# Shaping a minibinder for an Actinomycetes flavoprotein

The target is a flavoprotein from Actinomycetes.

Target sequence: MLTLVVCGAPLAVRAGEVADALRERWSVSIVVTEAASQWYAEPSEHDRPRPDLVVACPLTFNTANKVAAGIMDTSAAGALCDALGAGVPVVAVPMVNNRLWGHPVWASTLRTLAGAGVRFVDPRSGRVGDPAPVQSGTGPEVVAAFDPAWVVAALG

Starting binder sequence: SEEEKKLKEYAAATFFEIVEDLEGKVDKMSNEEFMEFFFKEYEEGAKKIIKFGKDKGISEEKVAAMLMKFFSSLLNYAFKLIEKKEKKNQ

In silico complex, binder last:
């Protein structure tokens, strides 16, 4: 069982493709943030099974910071916090613009999540381990070039 | 069609970039000022979507339908932000 967390960044429009790719190997439950739900409307399970894996695609600045701080005030943040607390493997595709990337808290958030075992997949290149900011205004190009297979590969 | 899929992706990407701006402003101004900011952001985003559709040869009817989706999605989310702000101030 895999939980796919979909946060409110441009890559959310491809969440269905990511879910389809993951469903080749896993049974997928989906958790969607309020912002993402405006453009991605797959039904969320009310009482979801405890997952063996969690994927956050995309992961936003807001949700990442909440998780790093142990804040669980949304279903998305709660699912990620539960996974980290239980030692469930997490792969995240952070989609954070260059302006927010410079915020003083961000480097600490990345270190906290990486230290907890989160593997980051860069949305621009698919490279694991060294996520980079998405330049403001380039979201559509990044979305168009993204390959859902990158997420599957990161899971092994 | 492939062009229509790209229009949807472009409109959604524009939506999420604006959402970041709205989230950063909602607690920093009155609701009236926030709605003025919202409409300015909407106008700028709508111009981008119209230009994208025109550049790709997408019909005005399909672009107008996408703009309706874009506006309603942004407005709905803007009100959710205001509701969240008002609960915090209680």
């Amino acid at each position: 069982m895999l939980t796919l967390v979909v946060c409110g960044a441009p890559l959310a429009v491809r969440a269905g493709e990511v879910a389809d790719a993951l469903r080749e190997r896993w049974s997928v439950s989906i958790v969607v943030t309020e912002a993402a739900s405006q453009w991605y409307a797959e039904p969320s399970e009310h009482d979801r099974p405890r997952p063996d894996l969690v994927v956050a695609c995309p992961l936003t600045f807001n949700t990442a910071n909440k998780v790093a701080a142990g804040i669980m005030d949304t279903s998305a943040a709660g699912a990620l916090c539960d996974a980290l607390g239980a030692g469930v493997p997490v792969v995240a595709v952070p989609m954070v613009n260059n302006r927010l990337w410079g915020h003083p808290v961000w480097a600490s958030t990345l270190r906290t999540l990486a230290g907890a075992g989160v593997r980051f997949v860069d949305p621009r290149s698919g490279r694991v381990g060294d996520p980079a900011p998405v330049q403001s205004g380039t979201g559509p190009e990044v979305v168009a070039a993204f390959d859902p297979a990158w997420v599957v590969a990161a899971l092994g | 069609s492939e062009e229509e899929k790209k229009l949807k992706e472009y409109a959604a990407a524009t939506f999420f970039e604006i959402v970041e701006d709205l989230e950063g402003k909602v607690d920093k101004m009155s609701n009236e000022e926030f709605m003025e900011f919202f409409f300015k952001e909407y106008e700028e985003g709508a111009k981008k979507i119209i230009k994208f559709g025109k550049d790709k040869g997408i019909s005005e009817e399909k672009v107008a339908a996408m703009l309706m989706k874009f506006f309603s999605s942004l407005l709905n989310y803007a009100f959710k932000l205001i509701e969240k702000k008002e609960k915090k101030n209680q």

Every structure and effect described here comes from a computer model's assessment of the interface, not from measurement.

## The middle of helix 1

Step 1. What happens with the binder mutations F16M and K80L? F16, on helix 1, nestles among target G8, A9, P10, A12, A35, A36 and W39, while K80, on helix 3, only grazes target E34 and Q38.

Prediction: The variant comes out far behind the starting design, and the model cannot place it reliably. A flexible methionine probably fills this site less well than a broad aromatic ring, though K80L may contribute.

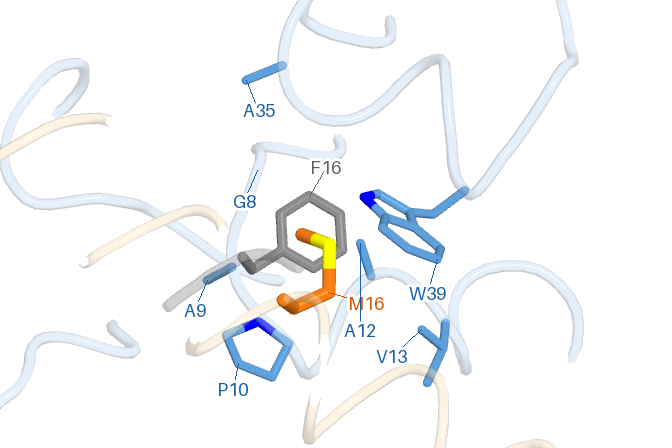
F16M with target G8, A9, P10, A12, V13, A35 and W39, showing the old side chain in gray, the new one in orange and target residues in blue. Here and below, any dashes link polar atoms that lie close in one sampled model; the description keeps to bonds found in a majority of the models.

Step 2. How do F15W and E17T fare? Binder F15 rests on target Q38 and W39, and E17 hydrogen-bonds to the backbone of target G137.

Prediction: The modelled interface deteriorates, so the starting design stays. W15 keeps the same partners, but T17 loses the hydrogen bond, plausibly because threonine is too short. Binder N76 and Y77 also let go of target Q38 and E34, respectively. Either mutation could be responsible.

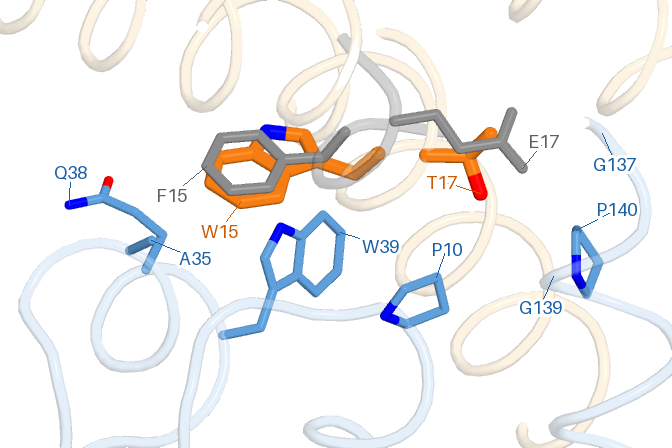
F15W and E17T with target P10, A35, Q38, W39, G137, G139 and P140.

## Helices 2 and 3 and the interface rim

Step 3. What about K40G in helix 2 and A78S in helix 3? Neither binder residue has a lasting contact with the target.

Prediction: This pair comes out ahead, and both mutations are carried forward. The new residues make no steady contact either, so contacts do not explain the gain.

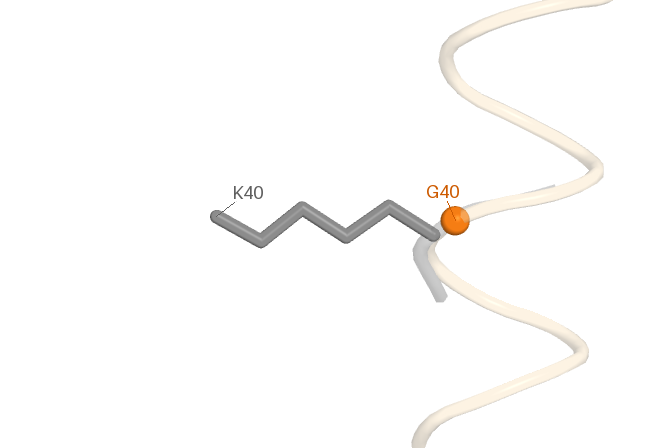
K40G, with no target residue near enough to draw.

Step 4. What do two arginines, K5R and Y77R, do? Binder K5 sits near the similarly charged target R14, and Y77 lies against target E34, A35 and Q38.

Prediction: The result falls far behind the best design so far. Neither arginine settles on the target, and helix 1 loses contact with target V13 and V143, although binder E17 gains contacts. Losing the tyrosine's flat packing surface is a likely cause, but it is not tested alone.

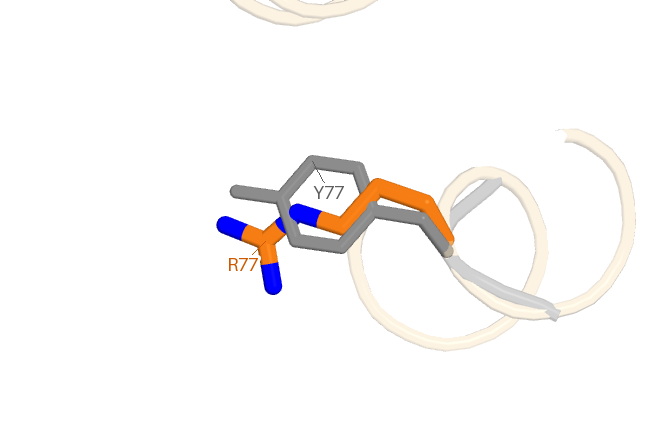
Y77R, with the old binder laid onto the new pose and no target residue close enough to draw.

## Around target W39 and P10

Step 5. What if A11F and F15A move a phenylalanine one turn along helix 1? Binder A11 touches target W39, and F15 touches both target Q38 and W39.

Prediction: The modelled interface deteriorates sharply, leaving no dependable pose. The ring may be too large for position 11, its removal may leave a hollow at position 15, or both.

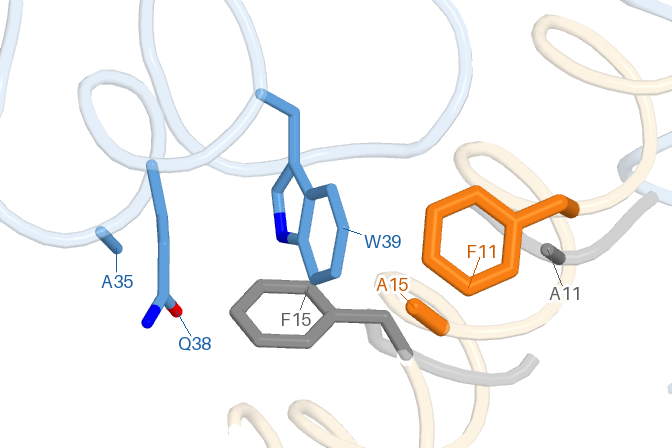
F15A and A11F with target A35, Q38 and W39.

Step 6. How does the design respond to A13I and K69R? Binder A13 meets target P10 and P140. K69 leans on target W39 and hydrogen-bonds to the backbone of target Q38.

Prediction: The modelled interface improves, and both mutations join the best design so far. I13 keeps the two prolines and adds target V13, G139 and V143, while R69 retains the lysine's contacts. Binder E17 and E20 gain hydrogen bonds to the backbone of target G139 and N97, respectively. Isoleucine seems to fill a nonpolar patch that alanine only partly covers, though R69 may share the credit.

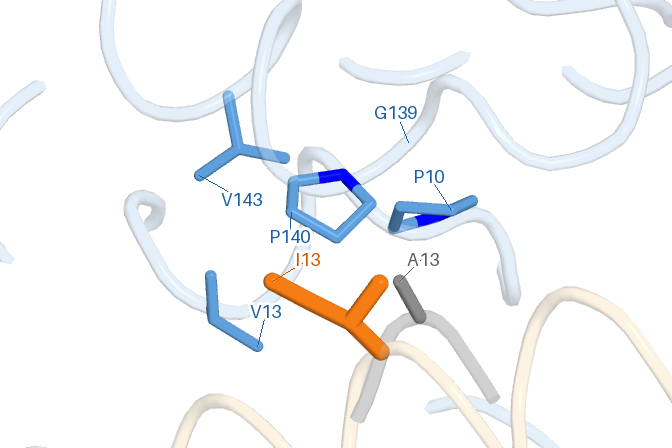
A13I with target P10, V13, G139, P140 and V143.

Step 7. Where do A12M and K51A lead? Binder A12 sits against target W39, while K51, on helix 2, has no regular target partner.

Prediction: The variant comes out behind. M12 reaches target V13, W39 and Y40, and binder K80 gains a salt bridge with target E34, but binder A11 loses target W39. A longer side chain can touch more of the target without improving the predicted fit.

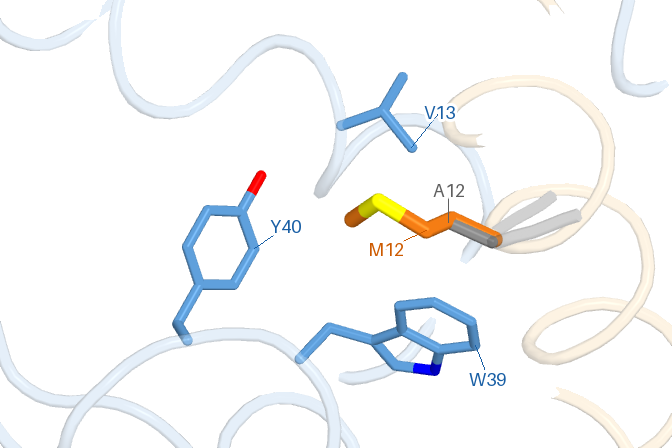
A12M with target V13, W39 and Y40.

Step 8. What if A12M is paired with M66W? Binder A12 and M66, the latter on helix 3, both touch target W39.

Prediction: Here the modelled interface deteriorates. M12 again meets target V13, W39 and Y40. W66 stays on target W39, but binder K8 and A11 lose it, suggesting that the larger side chains displace their neighbors.

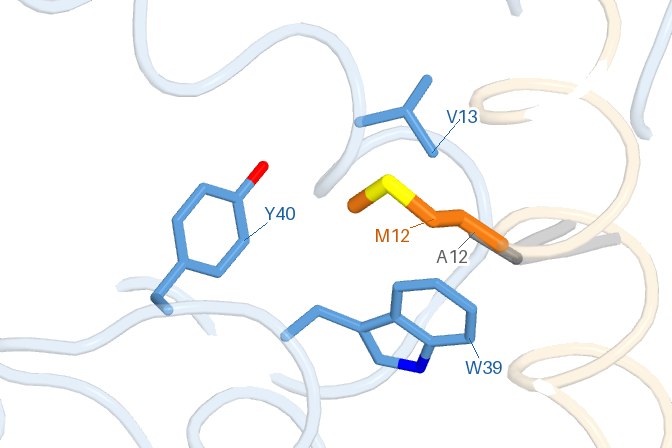
A12M beside target V13, W39 and Y40.

## Beyond the contact surface

Step 9. What comes of K51A with K62E? Neither binder lysine, on helices 2 and 3, engages the target consistently.

Prediction: The design holds about level, and the pair is not kept. The new residues also lack steady contacts, so charge here appears to matter little. That points toward A12M as the cause in step 7.

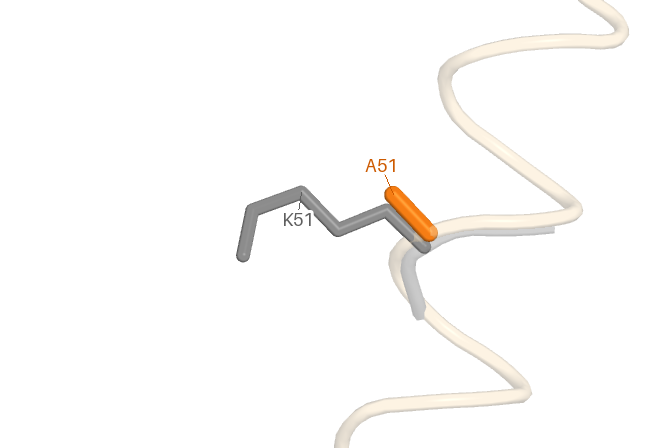
K51A, with no target residue within drawing range.

Step 10. And E4M with F79N? Binder E4, on helix 1, and F79, on helix 3, have no stable target contacts.

Prediction: The modelled interface is essentially unchanged, probably because neither replacement engages the target either. Neither is carried forward.

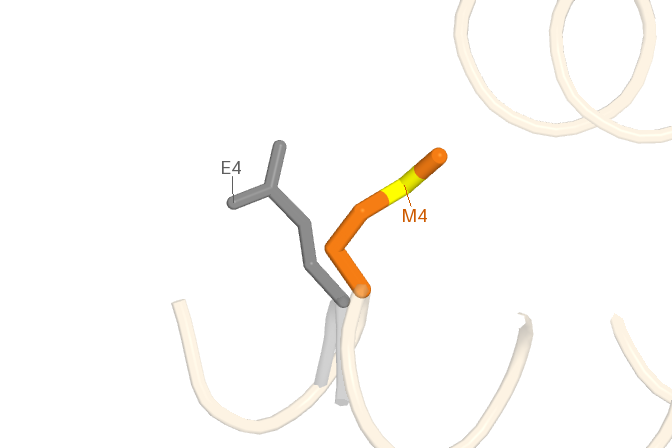
E4M, with no target residue close enough to show.

## Along helix 1 and the adjoining face of helix 3

Step 11. How do two lysines, A12K and I13K, fare? Binder A12 touches target W39, and I13 covers target P10, V13, G139, P140 and V143.

Prediction: They come out far behind, with no trustworthy placement of the binder. Burying charged groups against a largely nonpolar surface is expected to be costly, although the two effects cannot be separated.

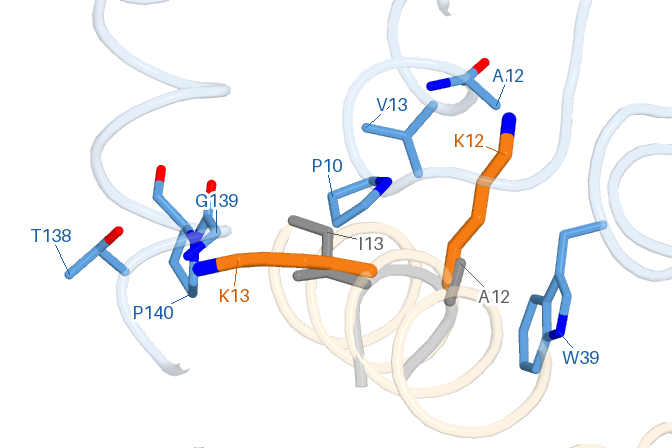
I13K and A12K laid onto the earlier design's pose, with target P10, A12, V13, W39, T138, G139 and P140.

Step 12. What does A12M do alongside K25E? Binder A12 rests on target W39, and K25 lies near another positive charge, target R99.

Prediction: The pair lands behind the best design so far. The like-charge pairing disappears, but E25 finds no steady partner. M12 contacts target V13, W39 and Y40, while binder A11 and F16 both lose target W39. Disturbed packing may outweigh any relief from repulsion.

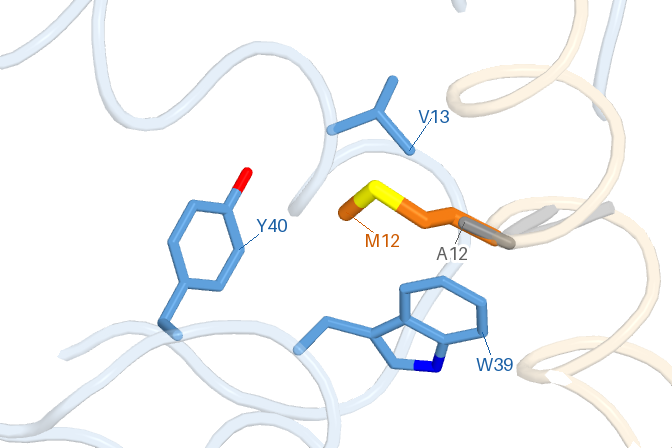
A12M and target residues V13, W39 and Y40.

Step 13. What follows from S73A and K88R on helix 3? Binder S73 touches target W39, while K88 has no persistent contact.

Prediction: It is roughly a tie, and neither mutation is kept. A73 still meets target W39, R88 remains unengaged, and binder F15 picks up target A35. The serine's hydroxyl appears dispensable.

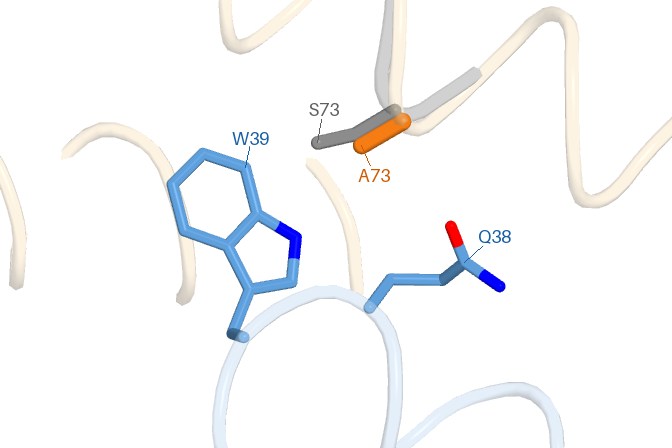
S73A with target Q38 and W39.

Step 14. How about A12M with K28S? Binder A12 lies against target W39, and K28, farther along helix 1, has no settled target partner.

Prediction: The modelled interface deteriorates. S28 makes no steady contact, M12 reaches target V13, W39 and Y40, and binder A11 again loses the tryptophan. The same setback with different companions makes methionine the likely cause.

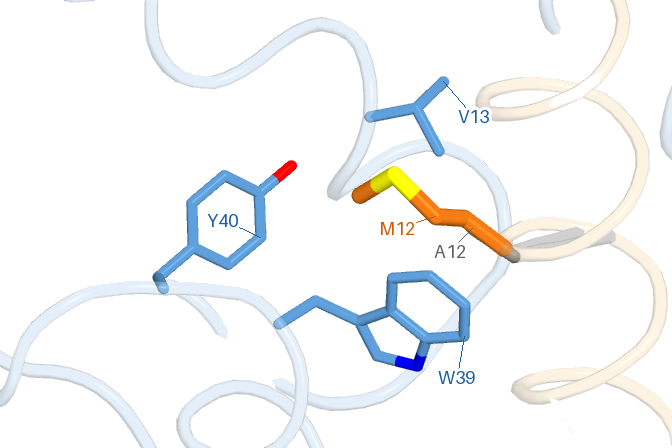
A12M shown against target V13, W39 and Y40.

Step 15. What is the effect of A11E and F70L? Binder A11 sits on target W39, which F70 only brushes.

Prediction: This variant comes out far behind. E11 still touches target W39 and L70 still skims it, but binder K8 and M66 lose it. A carboxylate is probably a poor neighbor for the ring, and F70L could also alter how the binder's helices fit together.

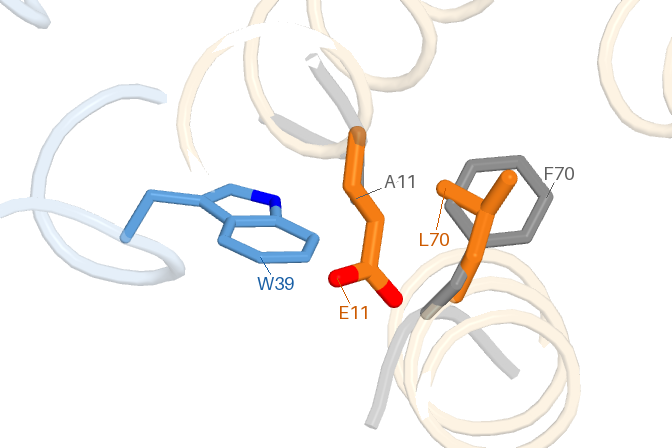
A11E and F70L with target W39.

Step 16. What do A11V and E23A bring? Binder A11 contacts target W39, and E23 lightly touches target N62 and K66.

Prediction: The modelled interface deteriorates. V11 keeps target W39, while A23 has no steady contact. Binder E20 loses its packing and hydrogen bonds with target N97 and touches target T60 instead. Binder E9 and V19 gain contacts with target V13 and A35, respectively. Together these changes suggest that helix 1 shifts, which either mutation might cause.

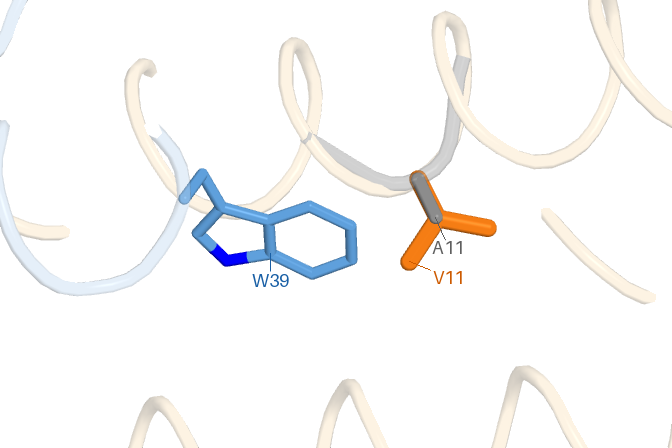
A11V with target W39.

Step 17. What happens when A12M and S73A are combined? Both original binder residues touch target W39.

Prediction: The variant is about even with the best design so far and is not adopted. M12 meets target V13, W39 and Y40, and A73 stays on the tryptophan. Binder A11 and M66 lose it, while F15 and F16 gain target A35. The smaller A73 may help accommodate methionine. Since binder A11 loses its contact here too, that loss alone cannot explain the earlier A12M results.

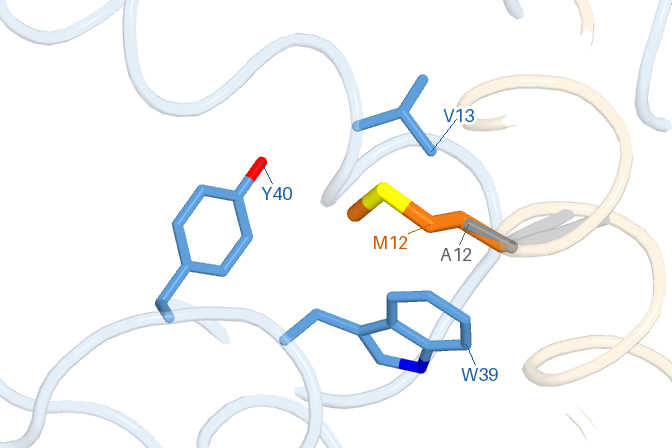
A12M near target V13, W39 and Y40.

## The whole interface

The overall best is the design from step 6, carrying K40G, A78S, A13I and K69R. It comes out far ahead of the start in the prediction, and its interface is modelled with confidence.

Final sequence: SEEEKKLKEYAAITFFEIVEDLEGKVDKMSNEEFMEFFFGEYEEGAKKIIKFGKDKGISEEKVAAMLMRFFSSLLNYSFKLIEKKEKKNQ

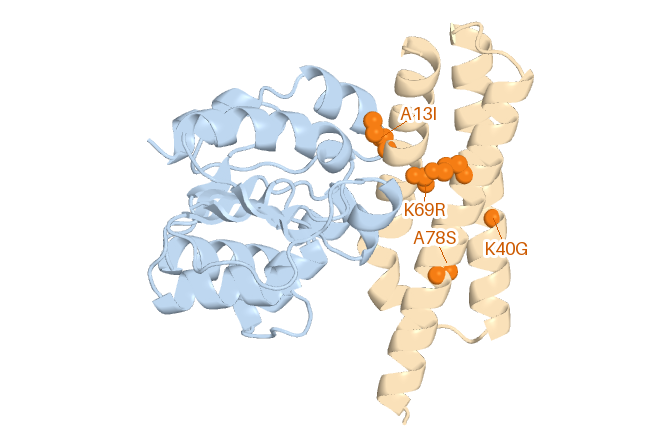
The final complex, with the target in pale blue, the binder in pale orange and side chains that differ from the start as orange spheres.

The predictions favor a nonpolar center on binder helix 1: isoleucine at 13 against target P10, V13 and P140, phenylalanine at 15 on target Q38 and W39, and phenylalanine at 16 between target G8 to P10 and W39. They also favor keeping binder Y77 over target E34, A35 and Q38. Because the mutations come in pairs, these individual preferences are inferences.

Target W39 is the hub, also surrounded by binder K8, A11, A12, M66, R69 and S73. Small side chains are favored at three of these positions: alanine at 11 and 12, and serine or alanine at 73.

Polar contacts frame this center. Binder E17 and R69 hydrogen-bond to the backbone of target G139 and Q38, respectively, E20 hydrogen-bonds to target N97, and D21 forms a salt bridge with target R99.

The predictions disfavor charges at binder positions 11 to 13, loss of the aromatic rings at 15, 16 and 77, and added bulk at 11, 12, 15 or 66. Methionine at 12 breaks even only alongside alanine at 73. The place where a larger side chain appears most welcome is the nonpolar patch facing position 13.